# Side chains at the interface of a minibinder and a DUF4325 protein

The starting design is a helical minibinder of 77 residues, and the prediction cannot settle on how it sits against its target. That target is a DUF4325 domain-containing protein from Acinetobacter, possibly represented here by just one domain.

Target sequence: MMEDYMLIDVAENFSDSPSGRYSSDGKYSGENFLNLWLLPNISKYKKIILDFSGVLGYGSSFLEEAFGGLVRKTNMSKDEFTSKIEIRSSNDPFLISEINQYVDEELKRNKC

Starting design: SRKREFMIRTRLLRLYFVSHIEKKLEEKNNNLSEEEKEEIIDDLYEYFKKIAPGLDDDDYDEMYRIYKRLANIVEEL

Modelled complex:
Amino acid sequence: MMEDYMLIDVAENFSDSPSGRYSSDGKYSGENFLNLWLLPNISKYKKIILDFSGVLGYGSSFLEEAFGGLVRKTNMSKDEFTSKIEIRSSNDPFLISEINQYVDEELKRNKC
Amino acid sequence: SRKREFMIRTRLLRLYFVSHIEKKLEEKNNNLSEEEKEEIIDDLYEYFKKIAPGLDDDDYDEMYRIYKRLANIVEEL
């Protein structure tokens, strides 16, 4: 039975300064976030709520690998991504738009 | 550290973007022309140029990619 949602405080549970693409770049990389927090929970919960409000900064490669990587590894559609992932940030209302650009680019690459 | 400095600068770029966009939308009653969008993108680039010097090449490239993503958001407004 799938639970309704999971709320992840990114700063407290993972890092207030996530950066890097791959595990070889550091503990707080996009690949590590994907493997430790996204992939294990995406099948357990109807929705994953990611709260970035405590995060001081985040790199382009971090966001790209975490979220582009999610759709690459699961083959989920854009609609599935939107239904399963909710982004919260109190001081960056454009974060979801940036993340959607990475997701959209990855979905284009899969079609090729 | 260098990574903390990089993260602070990514935050500065995004905060500048949010503040600048919100001000422009308020002034124009949420109705930006294509010329006004271009002005915002130019302002964002000038700010990027102000805060990016001193970063190593990889961090500079990451910051430039952030700028490009924010510019695309403006184009879609």

All structures and effects on binding described here come from computer prediction, not from laboratory measurement. Each step ranks a variant against the reference, meaning the best design so far, which is initially the starting design. Edits always refer to binder residues.

Step 1. E62K swaps a negative charge for a positive one in helix 3, where the glutamate has no contacts that can yet be trusted. The edit is expected to reduce affinity and is dropped. The variant's placement is also uncertain, so contacts cannot explain the result.

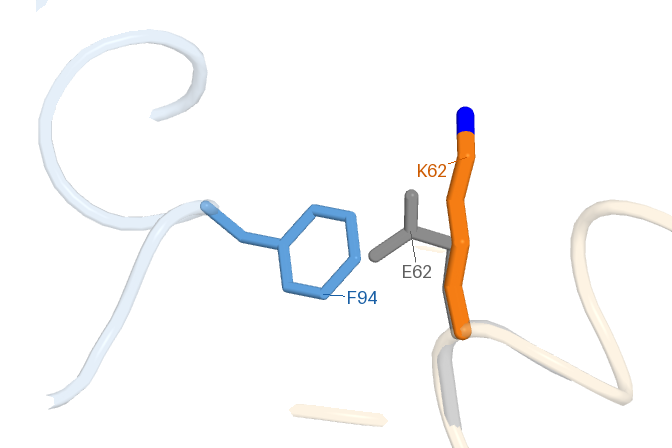
E62K near target F94, with the old binder laid onto the new pose, the old side chain in gray, the new one in orange and the target in blue. Here and below, any dashes link polar atoms that lie close in one sampled model; a bond that most other predictions lack is treated as absent in the text.

Step 2. R69E makes the opposite charge swap further along helix 3, at an arginine whose partners are likewise unknown. It is expected to reduce affinity, so R69 stays. No dependable pose emerges to suggest a cause.

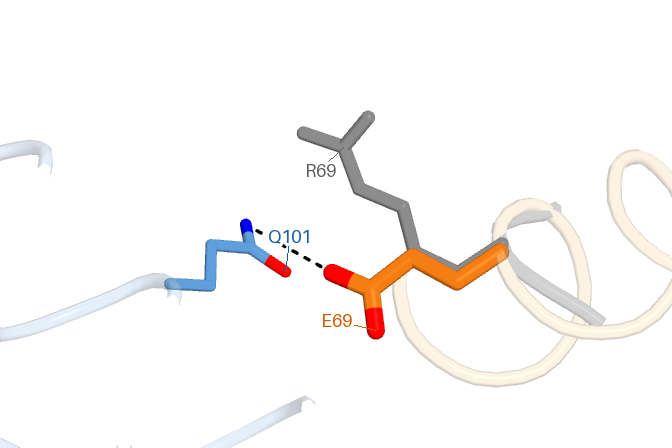
R69E beside target Q101, with the old binder laid onto the new pose.

Step 3. V18M puts a long, flexible methionine into helix 1, replacing a compact valine with no assignable contacts. The expected effect is reduced affinity, and the starting design remains the reference. With neither version reliably placed, the reason stays open.

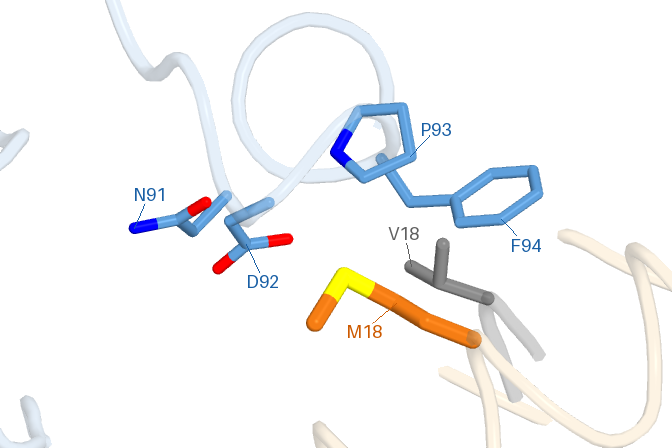
V18M with target N91, D92, P93 and F94.

Step 4. T10I replaces a helix 1 threonine, also without known partners, with isoleucine. This is expected to enhance affinity greatly, and the variant becomes the reference. The binder now takes a defined position, with I10 just brushing target Y58 and G59. So light a contact hardly explains so large a gain. Isoleucine is less polar than threonine and better suited to a helix, so it may also steady helix 1 against this target loop.

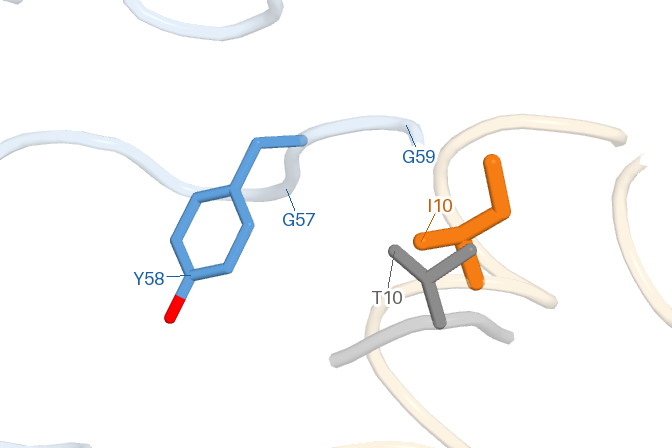
T10I with target G57, Y58 and G59.

Step 5. R11I changes the next residue in helix 1, an arginine resting against target L56. Affinity is expected to fall, and R11 is kept. Isoleucine still meets L56, but binder V18 loses touch with target P93. A branched side chain here may nudge the helix, at a cost two turns away.

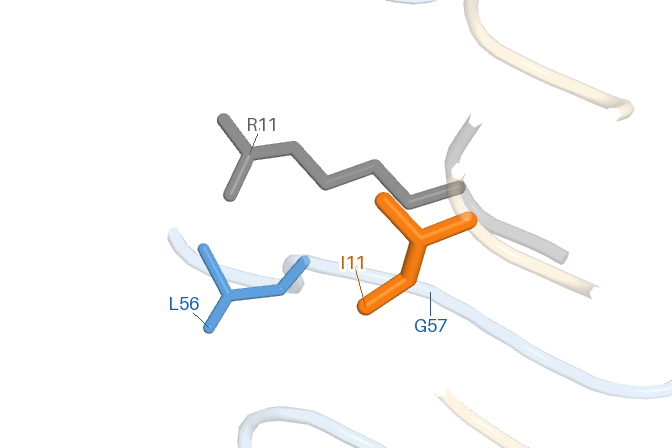
R11I beside target L56 and G57.

Step 6. E62R alters a helix 3 glutamate that, in the current reference, nestles against target G59, S60 and S61. It hydrogen bonds to the backbone of both serines and to the S61 side chain. The edit is expected to reduce affinity sharply and is discarded. The binder no longer has a clear placement. These serines begin a target helix, where exposed backbone NH groups typically welcome a carboxylate, and a positive arginine is probably a poor partner for them.

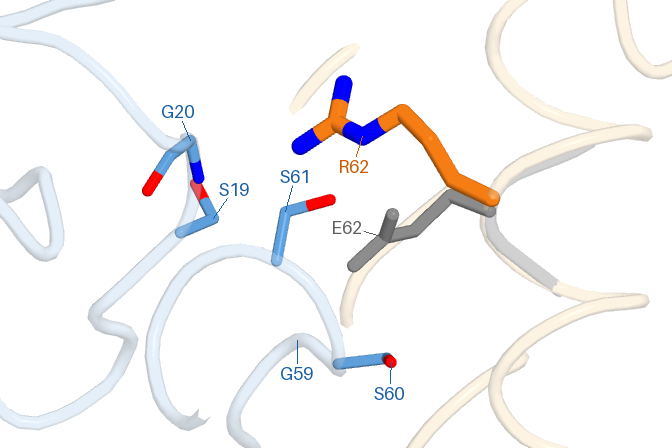
E62R laid onto the earlier design's pose, with target S19, G20, G59, S60 and S61.

Step 7. E62N offers a shorter, neutral amide in place of the glutamate bonded to target S60 and S61. A large reduction in affinity is expected, so the reference holds. The pose again becomes uncertain. Asparagine can accept hydrogen bonds, which suggests that the site also needs glutamate's charge, its reach, or both.

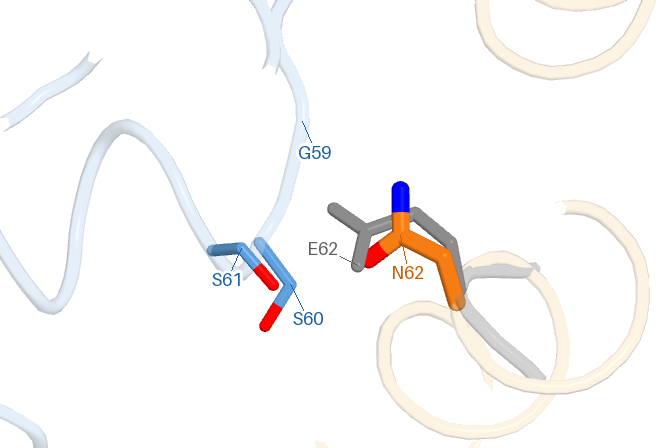
E62N laid onto the earlier design's pose, with target G59, S60 and S61.

Step 8. E62S gives the same serine-binding position a small hydroxyl side chain. It too is expected to reduce affinity greatly, and E62 stays. The prediction finds no reliable arrangement for the pair. A hydroxyl held so close to the binder's backbone probably cannot reproduce the bonds of an extended carboxylate.

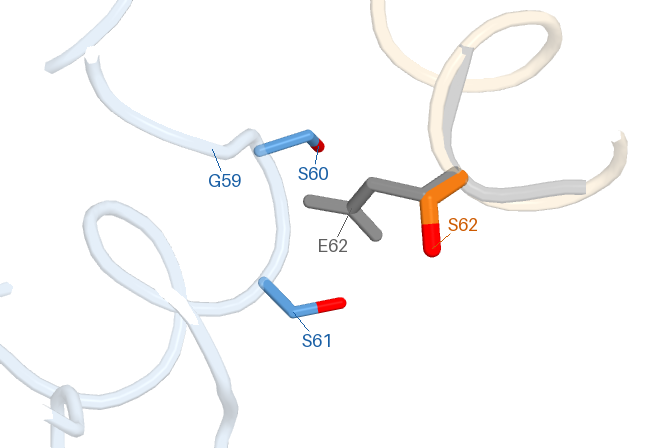
E62S laid onto the earlier design's pose, next to target G59, S60 and S61.

Step 9. V18L modestly enlarges the helix 1 valine that sits against target D92, P93 and F94. The swap is expected to reduce affinity steeply and is not kept. The binder loses its defined pose. Both residues are hydrophobic, so shape is the likely issue: leucine branches further from the backbone and may not fit the same space.

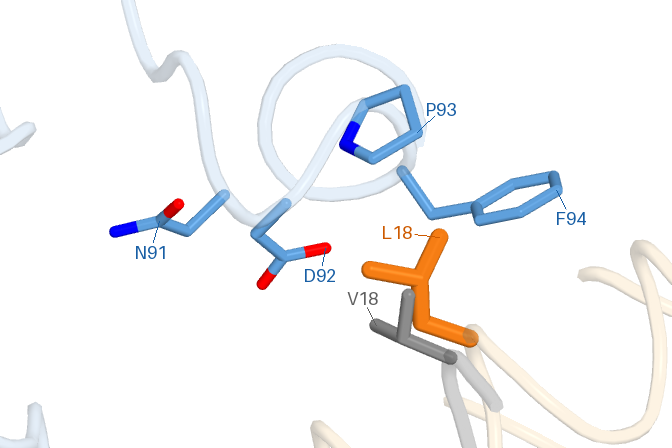
V18L with target N91, D92, P93 and F94.

Step 10. I10A trims the isoleucine that grazes target Y58 and G59 down to a methyl group. Affinity is expected to drop greatly, so I10 remains. Alanine just reaches Y58, and binder R11 gains a hydrogen bond to the backbone of target L56. In helix 3, however, E62 loses its packing with target G59, and I66 with target S60. Bulk at position 10 may help seat both binder helices.

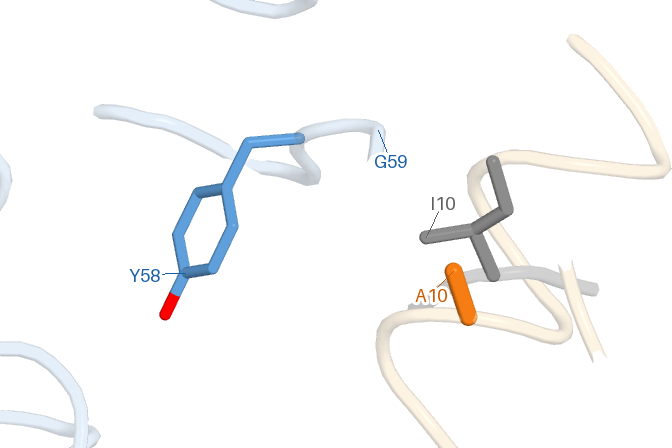
I10A beside target Y58 and G59.

Step 11. R65D reverses the charge of a helix 3 arginine that lies close to another positive residue, target R21. The edit is expected to enhance affinity greatly, making T10I+R65D the reference. D65 hydrogen bonds to target S60, and binder R69 gains a backbone hydrogen bond with target Q101, although binder E62 packs less closely with target S60 and S61. The gain plausibly comes from trading a repulsion for a hydrogen bond.

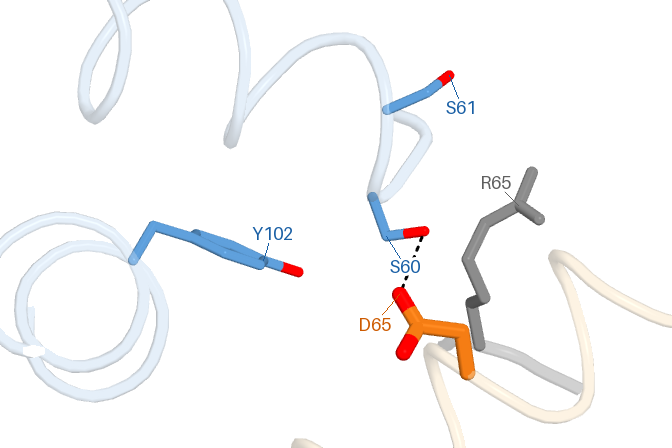
R65D with target S60, S61 and Y102.

Step 12. F17M replaces a helix 1 phenylalanine that leans on target F94 with methionine. Much lower affinity is expected, and the edit is set aside. M17 makes no lasting contact with the target. Binder L70 now meets F94, and binder E62 gains contacts with target S60 and S61, but these do not compensate. The rigid ring probably supports this hydrophobic patch better than a flexible chain does.

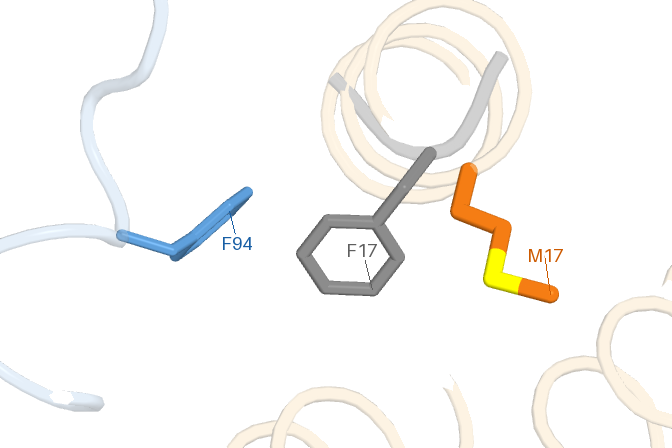
F17M beside target F94.

Step 13. V18Y brings a large aromatic ring with a hydroxyl to the valine's place against target D92, P93 and F94. It is expected to reduce affinity greatly, so V18 stays. Tyrosine keeps those partners and adds a hydrogen bond to D92. Helix 3 also gains contacts with target E98, Q101 and Y102, yet binder R69 and I73 stop packing against E98. The larger residue may force the binder into a poorer seat, consistent with methionine and leucine also ranking below valine.

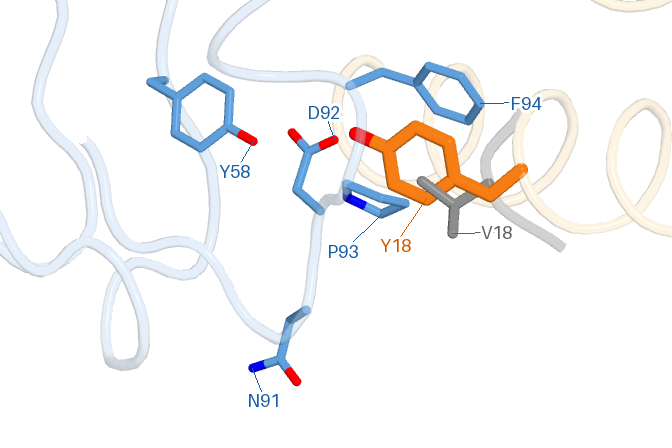
V18Y with target Y58, N91, D92, P93 and F94.

Step 14. L70Y places tyrosine in helix 3, where leucine only skims target E98. This is expected to enhance affinity, and the reference becomes T10I+R65D+L70Y. Y70 hydrogen bonds to target D92 and lies against target F94. Binder E22 now meets target P93 and F94, while binder F17 loses its contact with F94. Tyrosine seems to suit this mixed patch, offering a ring to the phenylalanine and a hydroxyl to the aspartate from a position with room for both.

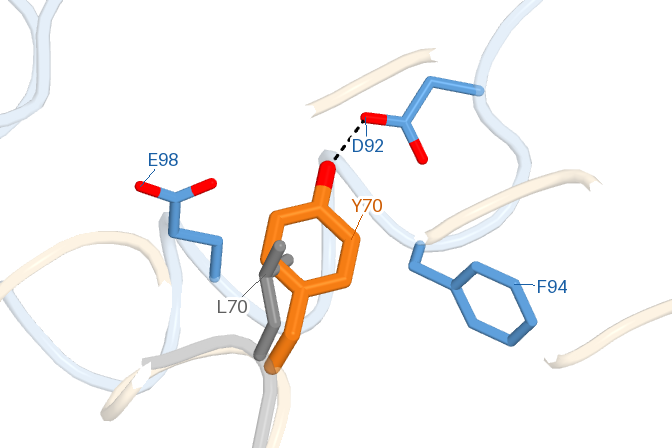
L70Y with target D92, F94 and E98.

Step 15. I66V removes one carbon from a helix 3 isoleucine in light contact with target Y58 and S60. The expected result is reduced affinity, and I66 is retained. Valine still brushes S60 but no longer reaches Y58, while binder E62 gains packing with target S61. The shorter side chain may leave a small gap beside the Y58 ring.

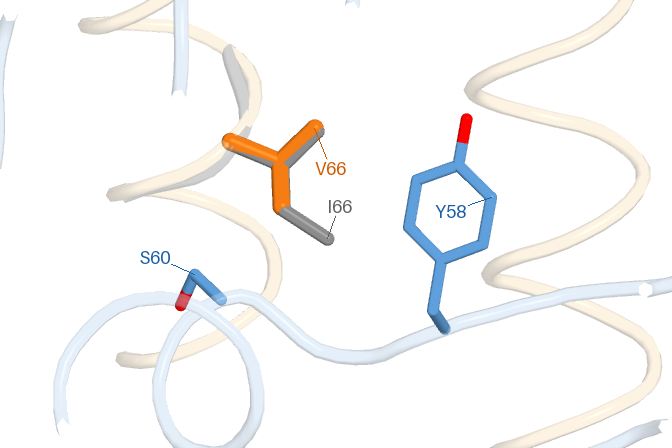
I66V beside target Y58 and S60.

Step 16. R14A cuts back a helix 1 arginine that lies along target Y58, hydrogen bonds to its backbone and forms a salt bridge with target E98. The edit is expected to reduce affinity severely and goes no further. With alanine, the binder has no settled placement. R14 probably acts as an anchor, tying the binder to a target loop and a target helix at once.

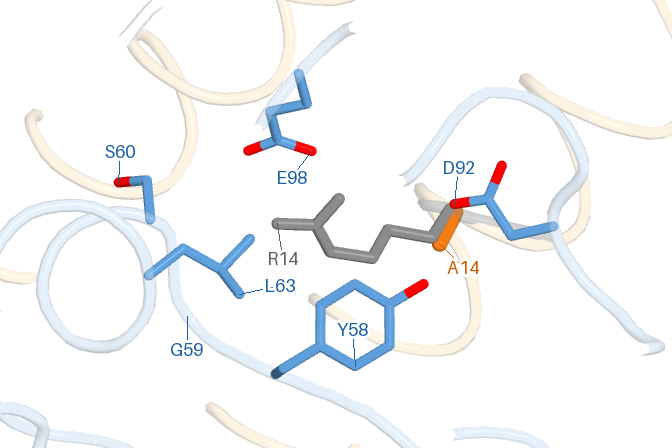
R14A laid onto the earlier design's pose, with target Y58, G59, S60, L63, D92 and E98.

Step 17. R69M substitutes an uncharged chain for the helix 3 arginine that stretches over target E98, Q101 and Y102, hydrogen bonds to Q101 and pairs with target E105. Affinity is expected to decrease, leaving the reference unchanged. Methionine preserves the packing and the backbone hydrogen bond with Q101, but the side-chain bond and the salt bridge disappear, as does the bond from binder D65 to target S60. Together with R69E, this suggests that the positive tip matters.

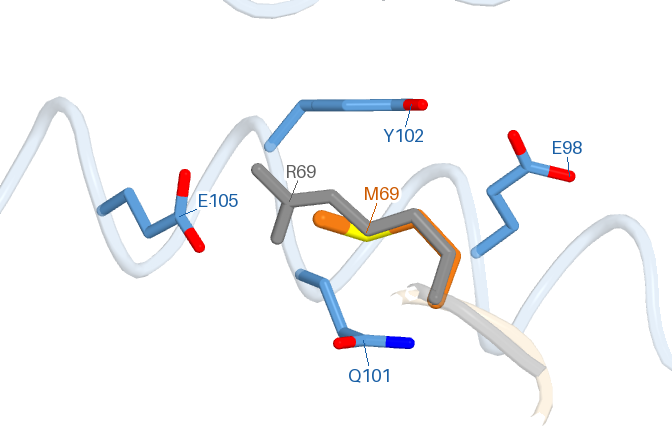
R69M with target E98, Q101, Y102 and E105.

Step 18. I10T returns threonine to the spot where isoleucine lightly meets target Y58 and G59, now with binder D65 and Y70 present. It is expected to reduce affinity greatly, so isoleucine stays. Threonine keeps only a faint contact with Y58. Binder M7 parts from target S19, and D65 loses its bond to target S60. As with alanine, the losses spread, supporting the idea that I10 helps position the wider interface.

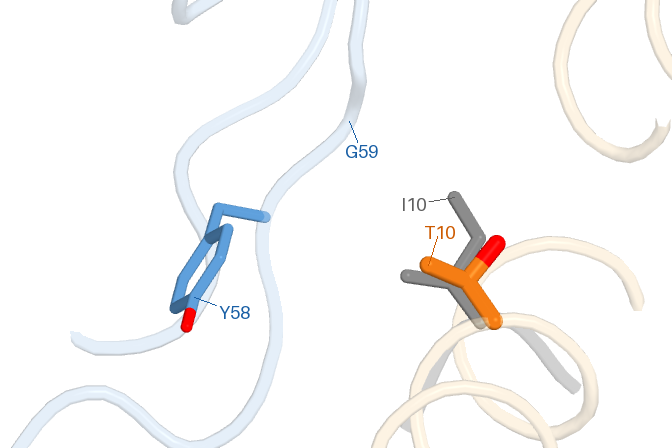
I10T beside target Y58 and G59.

Step 19. K3R exchanges one positive residue for another near the start of helix 1, where lysine hydrogen bonds to the backbone of target D25. Affinity is expected to stay about the same, and the reference keeps K3. Arginine bonds to target S19 instead, apparently an even trade.

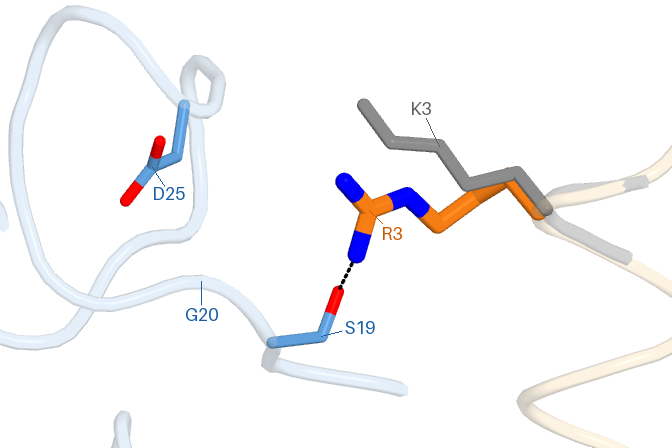
K3R with target S19, G20 and D25.

The best design of the series is T10I+R65D+L70Y. Its interface is predicted with confidence, and its edits together are expected to enhance affinity greatly over the start.

Final design: SRKREFMIRIRLLRLYFVSHIEKKLEEKNNNLSEEEKEEIIDDLYEYFKKIAPGLDDDDYDEMYDIYKRYANIVEEL

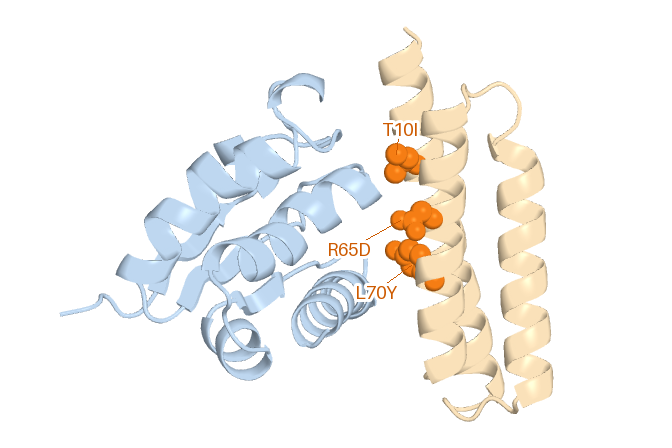
The whole final complex, with the target in pale blue, the binder in pale orange and the side chains that differ from the start as orange spheres.

The predictions favor a binder that meets this target with two helices and well-placed charges. Binder E62 bonds to target S60 and S61 at the start of a helix, and none of the positive or neutral replacements tried can stand in for it. Nearby, binder position 65 does far better with aspartate than with an arginine close to target R21. Arginine is preferred where the target is acidic, with binder R14 linking target Y58 and E98, and binder R69 reaching target E105.

Around these charges, the predictions favor hydrophobic side chains of particular shapes. The binder does best with isoleucine at 10 and 66 beside target Y58, compact valine at 18 beside target D92 and F94, and tyrosine at 70 to engage that same pair. Phenylalanine at 17 beats methionine, though that comparison precedes Y70, which takes its place against F94. Arginine at 11 beats isoleucine, while position 3 accepts lysine or arginine. Binder M7, I21, E22, N72 and I73 also touch the target, but their preferences are untested.

The changes to avoid, on these predictions, are enlarging binder position 18, shrinking 10 or 66, and removing the charges at 14, 62 or 69. Even a faint contact can mark an important residue, and an added hydrogen bond may not pay for disturbing the fit elsewhere.